Substitutions in a nanobody designed against acyl carrier protein

Target sequence: MEDTAQRCIAIIAKAKNIPADKITLDTSFEELNIDSLDKINISFEVEEAFDIAIPDDALGSLKTVGDVVRGVDQLVAAKTSGSAPATAS

Starting nanobody sequence: QVQLVESGGGLVQAGGSLRLSCAASRRGATIKIMAWFRQAPGKEREFVAKIRWSDGSTTYGDSVKGRFTISRDKGKNTVYLQMDSLKPEDTAVYYCAALVEYYEYGEPEHYLYWGQGTQVTVSS

Co-folded model of the target and the binder:
Amino acid sequence: MEDTAQRCIAIIAKAKNIPADKITLDTSFEELNIDSLDKINISFEVEEAFDIAIPDDALGSLKTVGDVVRGVDQLVAAKTSGSAPATAS
Amino acid sequence: QVQLVESGGGLVQAGGSLRLSCAASRRGATIKIMAWFRQAPGKEREFVAKIRWSDGSTTYGDSVKGRFTISRDKGKNTVYLQMDSLKPEDTAVYYCAALVEYYEYGEPEHYLYWGQGTQVTVSS
Repeated sequence: MEDTAQRCIAIIAKAKNIPADKITLDTSFEELNIDSLDKINISFEVEEAFDIAIPDDALGSLKTVGDVVRGVDQLVAAKTSGSAPATAS
Repeated sequence: QVQLVESGGGLVQAGGSLRLSCAASRRGATIKIMAWFRQAPGKEREFVAKIRWSDGSTTYGDSVKGRFTISRDKGKNTVYLQMDSLKPEDTAVYYCAALVEYYEYGEPEHYLYWGQGTQVTVSS
């Protein structure tokens, strides 16, 4: 399972030019000096890598690498489960 | 290198409309995503809209949904932002951004490019 975590870490490592082995799921974006432009770059790369669409409000809530991984996992799961929204509302 | 050239900014009264354009002026690069961001004085840069180049799927920031429309002309490597029902709080410098894929020695590389920005001012 070279899983969502490994792929997200690689993307973040590339974006900030940091060795991937220095990044864990508990690593915060503040520790890595990830600013709003860095988040945009990372989000675009993640969307392309996983073929998903990240909602704008999800970007603002991300604090750690683990947050990214969990968000990506949720979006990928929604895509593979036939993520059509409920029509009953 | 890719250059992004924004145009279409200006002064408009509240309730009015403007259309921004951003052309990518470099061959040999594949556009993957184009987007618009904006930044008002003293605020952080805010996401406005993006469009995936391959299938045209779009995403909008909450503050502009229903008022702004992003579109593309693949033949001209140009993205557009139609801004309707403009409000004074839409006043900002609007930046074009592009995620571009370039192949070096058979390997894909991705680069994020930014335009210089175009001023939009909405008077009350």

The site was a largely helical face of the target, where hydrophobic Leu37, Ile40 and Phe44 lay beside acidic Glu45, Glu47, Glu48, Asp51 and Asp56. All structures and binding outcomes here were computed, and none was measured experimentally. Numbering is sequential along each chain rather than by an antibody scheme, and below, residues not labelled as the target's belong to the binder. Each mutant was made from, and compared with, the parent sequence, meaning the best design up to that point.

There was reason to expect that p.Ile33Ala + p.Ser54Asp + p.Tyr111Glu left binding about the same. In CDR1, Ile33 had rested against target Phe44, whereas Ser54 (CDR2) and Tyr111 (CDR3) had no lasting contacts. The mutant could not be placed reliably, so its contacts were unknown, and the parent sequence was kept.

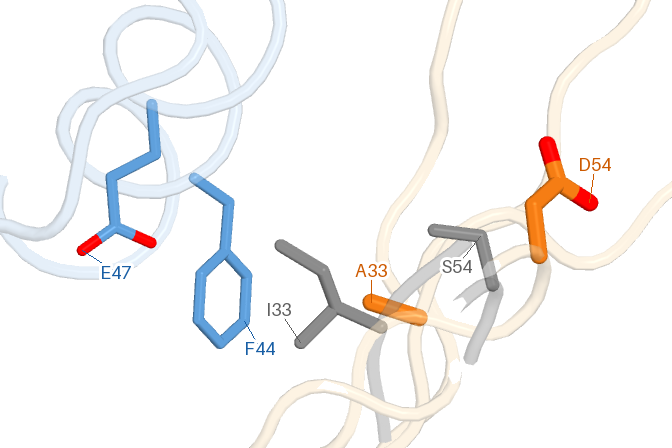
p.Ile33Ala + p.Ser54Asp near target Phe44 and Glu47, with old side chains gray, new ones orange and target residues blue. Only one of the repeated predictions is pictured each time, with dashes for its possible hydrogen bonds; the text counts only contacts that most of the models share.

As a result of p.Lys32Tyr + p.Ile33Leu, predicted affinity decreased. Lys32 in CDR1 had formed a salt bridge with target Glu48, which neutral tyrosine cannot do. That loss may have mattered, but the pose was uncertain and Leu33 could have contributed.

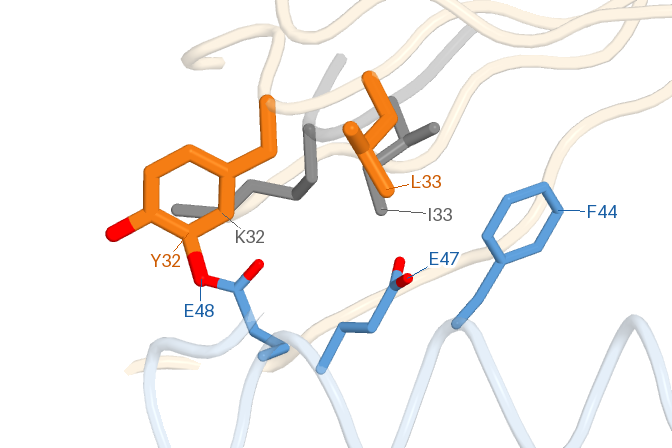
p.Lys32Tyr + p.Ile33Leu near target Phe44, Glu47 and Glu48.

Carrying p.Ile33Leu + p.Ala35Phe + p.Leu99Asp, the binder was predicted to attach less firmly. All three original side chains, from CDR1 and CDR3, had lain against target Phe44. No dependable pose emerged, although a carboxylate at position 99 would plausibly suit neither that ring nor the surrounding acids.

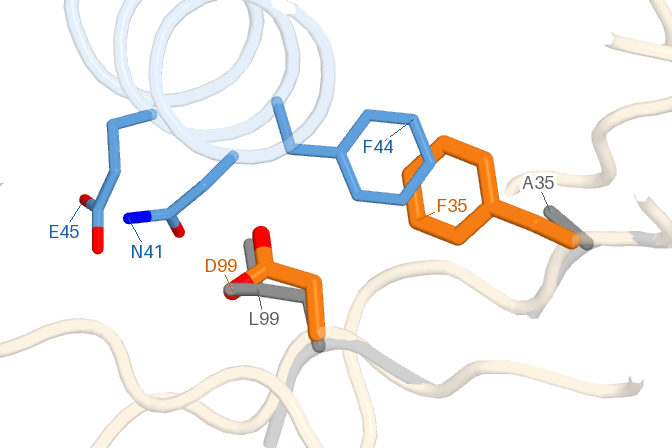
p.Ala35Phe + p.Leu99Asp overlaid on the parent pose, near target Asn41, Phe44 and Glu45.

In the p.Lys50Asn + p.Glu109Asp mutant, the modelled hold on the target was weaker. Lys50 in CDR2 had paired with target Glu47, while Glu109 in CDR3 only grazed target Lys14. Removing the positive charge seemed the likelier cause, though the mutant's placement was unresolved.

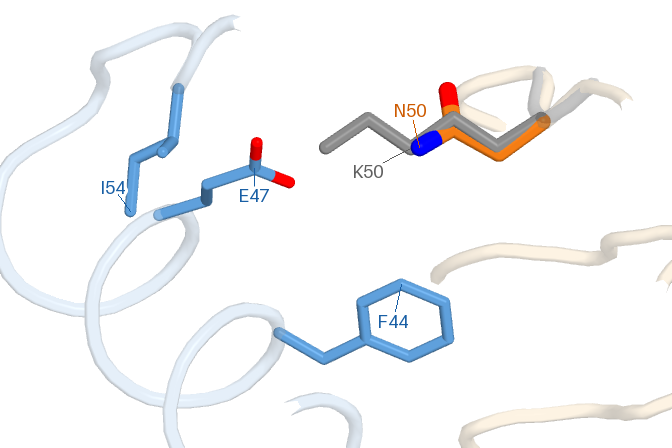
p.Lys50Asn overlaid on the parent pose, near target Phe44, Glu47 and Ile54.

There was reason to expect that p.Lys32Arg + p.Ile33Gly + p.Leu99Phe made binding far stronger, and this mutant became the parent sequence. Phe99 covered target Phe44, as leucine had, and also reached target Glu45. Arg32 lay against target Glu48 without the earlier salt bridge, and Gly33 kept only marginal contact with target Phe44. The pose shifted, bringing framework Phe37 onto target Leu37, and Phe47 and Lys50 onto target Ile40, while Phe37 and Leu112 left target Phe44. Losing the side chain at 33 may have made room for this arrangement, but the three substitutions were not separated here.

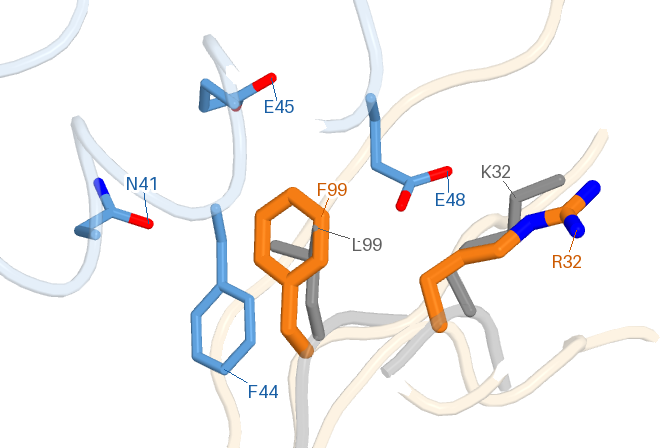
p.Lys32Arg + p.Leu99Phe near target Asn41, Phe44, Glu45 and Glu48.

As a result of p.Ala35Phe, predicted affinity fell. Alanine had touched only target Phe44, whereas the ring also reached target Ile40 and Asp56. However, the binder moved, pulling framework Phe37 and Arg45 off target Leu37, and Arg32 from target Glu48 to Glu45. The ring was probably too bulky for this position.

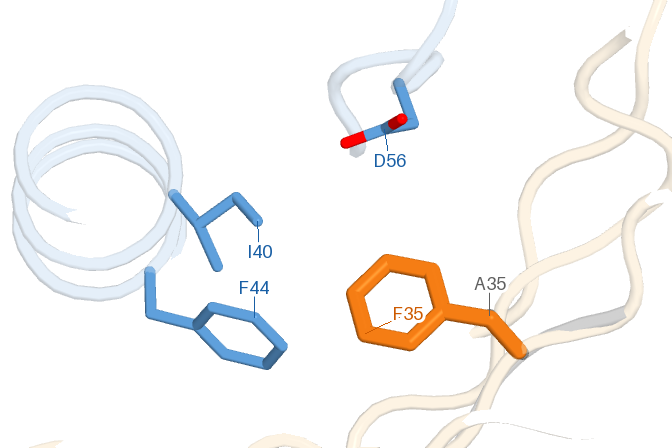
p.Ala35Phe near target Ile40, Phe44 and Asp56, with the parent overlaid on the new pose.

Carrying p.Ser54Arg + p.Thr59Asn, the binder was predicted to attach more firmly, and both CDR2 substitutions were carried forward. Arg54 formed a salt bridge with target Asp51, where serine had made no stable contact. Thr59 had leaned on target Asp56, whereas Asn59 hydrogen-bonded to the backbone of target Ile54 and Pro55 and touched target Leu59. A cation and an amide suit an acidic loop with exposed backbone, so either could have helped.

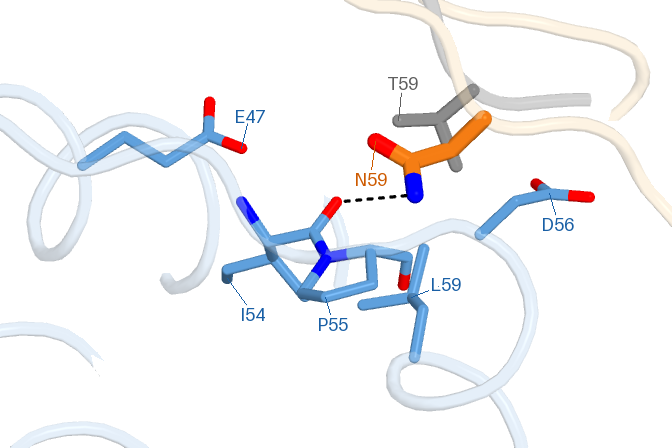
p.Thr59Asn near target Glu47, Ile54, Pro55, Asp56 and Leu59.

In the p.Ile51Val mutant, the computed hold was essentially unchanged, and the parent sequence was retained. Either side chain at this CDR2 position merely brushed target Phe44. Arg54 gained a salt bridge with target Glu48, without evident benefit.

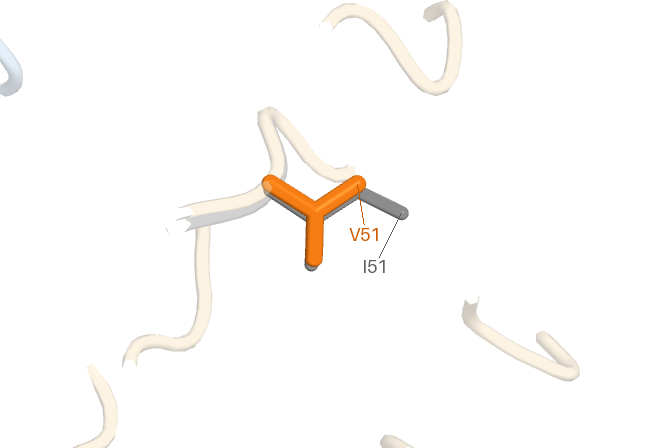
p.Ile51Val, with no target residue close enough to be drawn.

There was reason to expect that p.Arg54Glu + p.Asn59Thr + p.Phe99Tyr made binding far weaker. Glu54 lost the salt bridge to target Asp51, and Thr59 gave up the backbone hydrogen bonds to rest on target Asp56. Tyr99 kept the ring contacts, reached target Glu48 and hydrogen-bonded to target Glu45. The CDR2 losses offered the simplest explanation, although a cost from the tyrosine hydroxyl was not excluded.

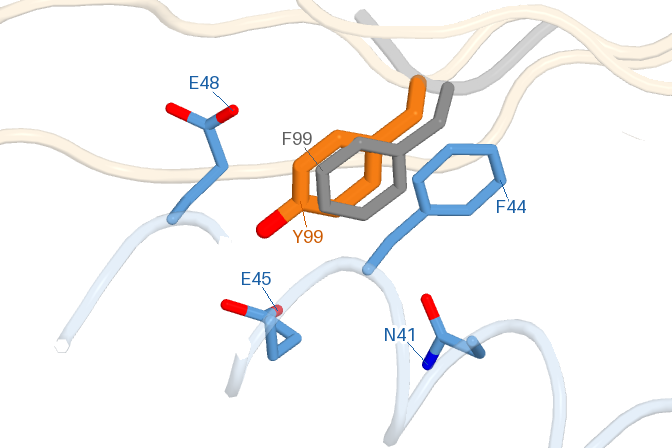
p.Phe99Tyr near target Asn41, Phe44, Glu45 and Glu48.

As a result of p.Lys50Arg + p.Arg54Asn, modelled affinity decreased. Arg50 reproduced the contacts of lysine with target Ile40, Phe44 and Glu47, but Asn54 lost the salt bridge to target Asp51. This suggested, without isolating it, a benefit from positive charge at 54.

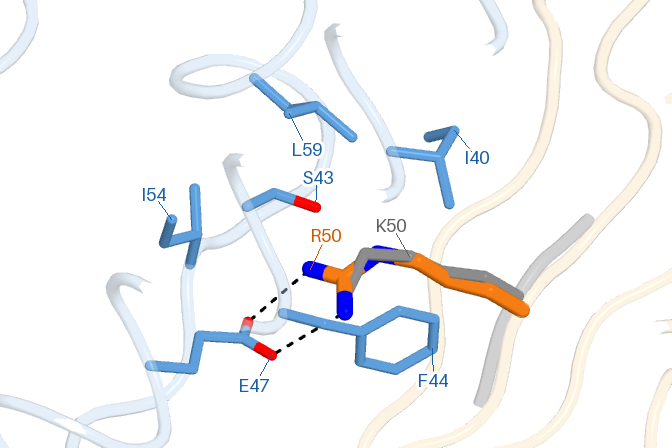
p.Lys50Arg near target Ile40, Phe44, Glu47 and Ile54.

Carrying p.Lys50Thr + p.Phe99Leu + p.His110Tyr, the binder was expected to attach far less firmly. The substitutions removed the lysine paired with target Glu47, the ring on target Phe44, and the CDR3 histidine hydrogen-bonded to target Glu45. No trustworthy pose remained, and the loss could not be apportioned.

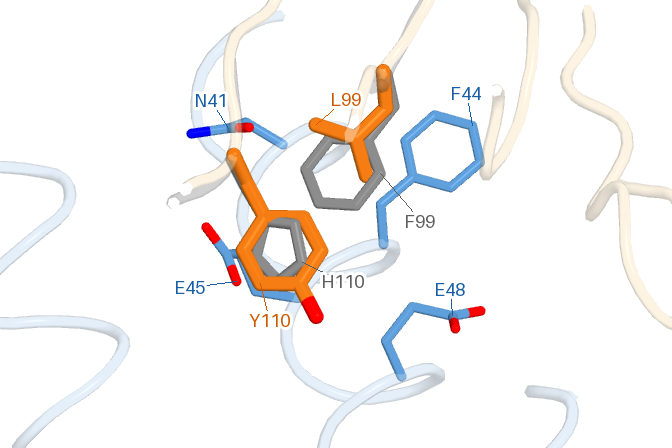
p.Phe99Leu + p.His110Tyr overlaid on the parent pose, near target Phe44, Glu45 and Glu48.

In the p.Arg32Glu mutant, the predicted hold was weaker. Glutamate still lay against target Glu48, as arginine had, but now brought two negative charges together. Repulsion was the probable cause.

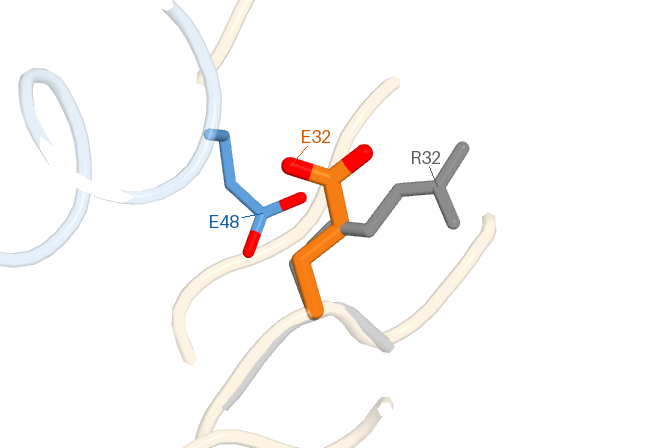
p.Arg32Glu beside target Glu48.

There was reason to expect that p.Arg32Lys + p.Lys50Thr made binding much weaker. The mutant's position on the target was uncertain. Lys32 preserved a positive charge, whereas short, neutral Thr50 could hardly span target Ile40 and Phe44 or pair with target Glu47, making it the likelier liability.

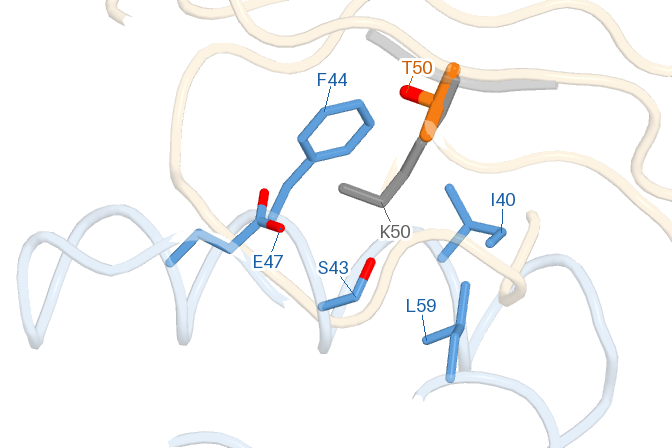
p.Lys50Thr overlaid on the parent pose, near target Ile40, Phe44 and Glu47.

As a result of p.Arg52Asn + p.Thr58Ser, computed affinity declined. Arg52 in CDR2 had formed salt bridges with target Glu48 and Asp51 and a hydrogen bond to the backbone of target Ile52. Asn52 offered only a hydrogen bond to target Glu47. Position 58 stayed peripheral, so losing the arginine probably dominated.

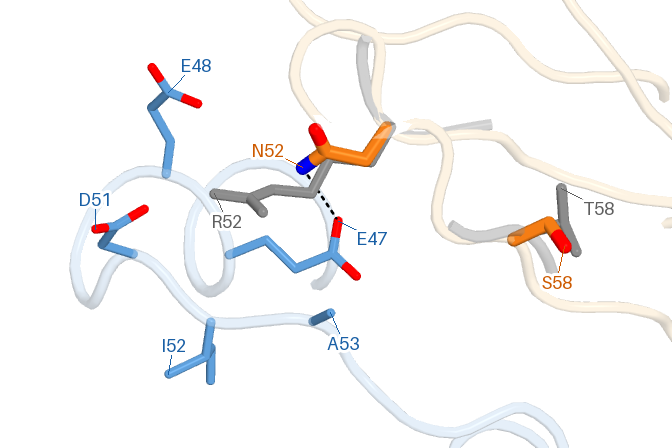
p.Arg52Asn + p.Thr58Ser, with target Glu47, Glu48, Asp51 and Ile52.

Carrying p.Ala35Leu, the binder was predicted to attach more firmly, and this mutant became the parent sequence. Leucine, like alanine, contacted target Phe44, and presumably filled the space better without the displacement seen with phenylalanine. Polar contacts also rearranged: Arg54 switched from target Asp51 to Glu48, and Asn59 exchanged its hydrogen bond to target Pro55 for one to target Asp56.

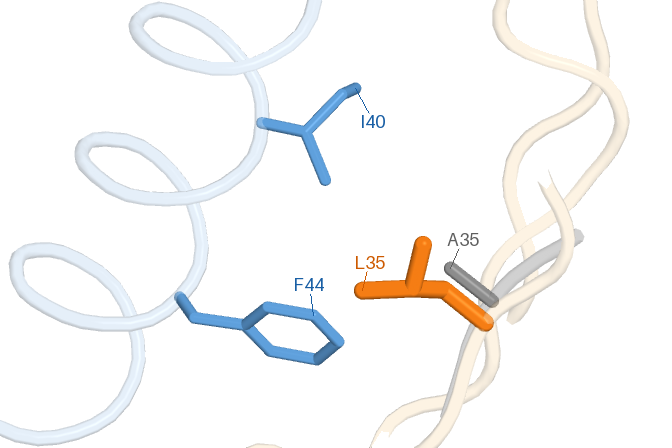
p.Ala35Leu near target Ile40 and Phe44.

In the p.Asn59Gly + p.Phe99Ser mutant, the modelled hold was far weaker. The amide bonded to target Ile54 and Asp56 and the ring covering target Phe44 were removed together. No reliable pose was found, and either loss may have contributed.

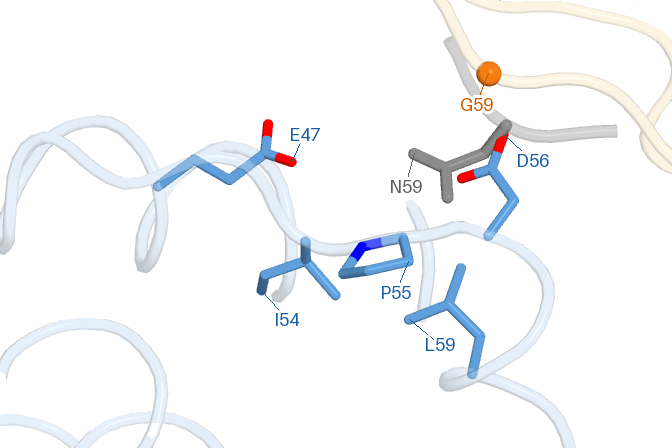
p.Asn59Gly near target Glu47, Ile54, Pro55, Asp56 and Leu59.

There was reason to expect that p.Lys50Trp + p.Leu112Met made binding much weaker. Leu112 in CDR3 had only skimmed target Leu37, whereas Lys50 was central. Tryptophan could not pair with target Glu47 and may have crowded the interface, although the pose was too uncertain to show this.

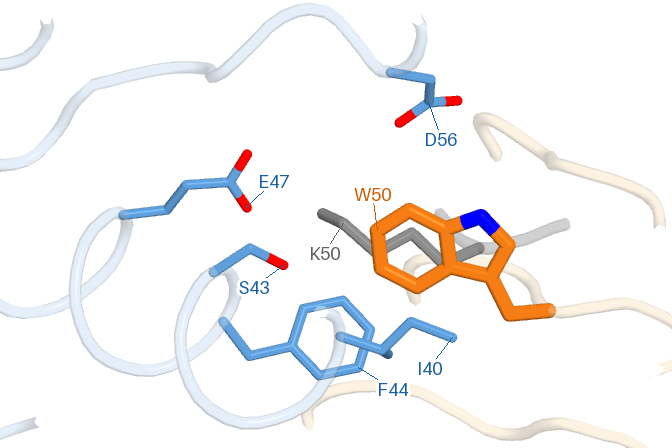
p.Lys50Trp near target Ile40, Phe44, Glu47 and Asp56.

As a result of p.Phe99Asn, predicted affinity dropped sharply. Asparagine still touched target Phe44 but no longer target Glu45, and framework Arg45 left target Leu37. A small polar amide was probably a poor cover for the exposed ring of target Phe44.

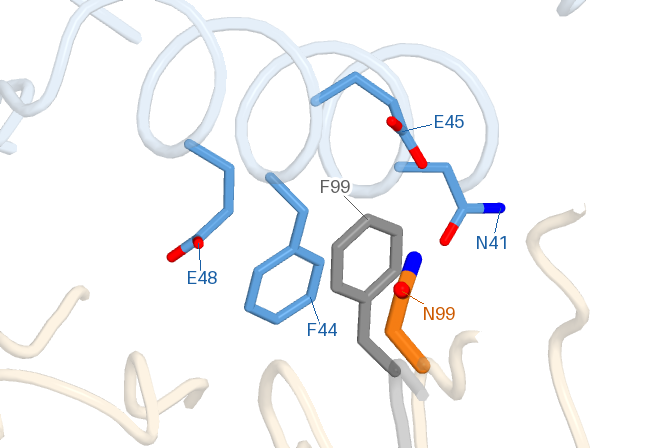
p.Phe99Asn near target Asn41, Phe44, Glu45 and Glu48.

Carrying p.Phe99Gln, the binder was expected to attach far less firmly. Glutamine reached target Phe44 and hydrogen-bonded to target Glu45, while Arg32 and Arg54 lost contacts with target Glu48. As with asparagine, a polar group apparently could not replace the broad, nonpolar face of phenylalanine.

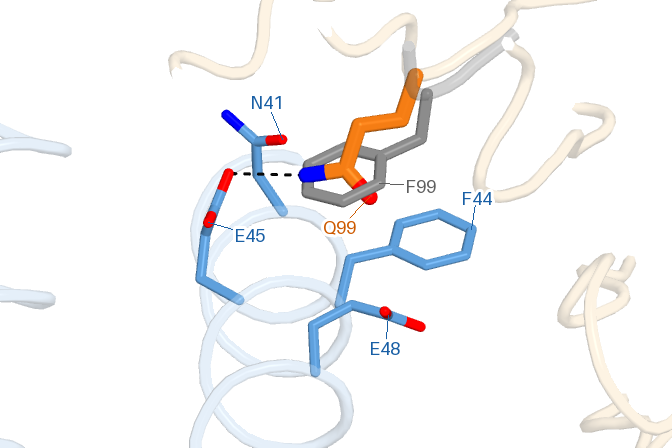
p.Phe99Gln near target Asn41, Phe44, Glu45 and Glu48.

The best design overall carried p.Lys32Arg + p.Ile33Gly + p.Ala35Leu + p.Ser54Arg + p.Thr59Asn + p.Leu99Phe. It was predicted to bind far better than the starting nanobody, with moderate confidence in the modelled interface.

Final sequence: QVQLVESGGGLVQAGGSLRLSCAASRRGATIRGMLWFRQAPGKEREFVAKIRWRDGSTNYGDSVKGRFTISRDKGKNTVYLQMDSLKPEDTAVYYCAAFVEYYEYGEPEHYLYWGQGTQVTVSS

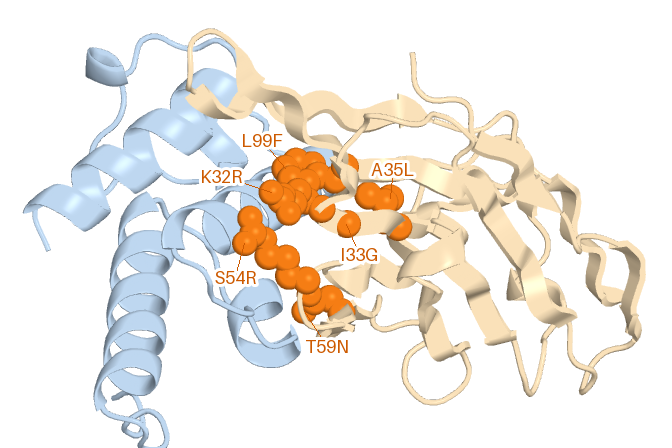
The final complex, with the target pale blue, the binder pale orange and side chains differing from the start as orange spheres.

The predictions favored a hydrophobic center on target Phe44, with phenylalanine at binder position 99 and a medium-sized aliphatic side chain at 35, alongside Gly33, whose own contribution was not isolated. Framework Phe37, Arg45, Phe47 and Trp114, which were never varied, covered target Leu37 and Ile40. Around this center, the favored designs placed long, positive side chains at 32, 50, 52 and 54, facing target Glu47, Glu48 and Asp51. They also had hydrogen-bonding residues at 59, for the target's Ile54 backbone and Asp56, and at 110, for target Glu45. Single substitutions argued against an acid at 32, phenylalanine at 35 and polar amides at 99. Combined substitutions argued, less directly, against removing the positive charge at 50, 52 or 54.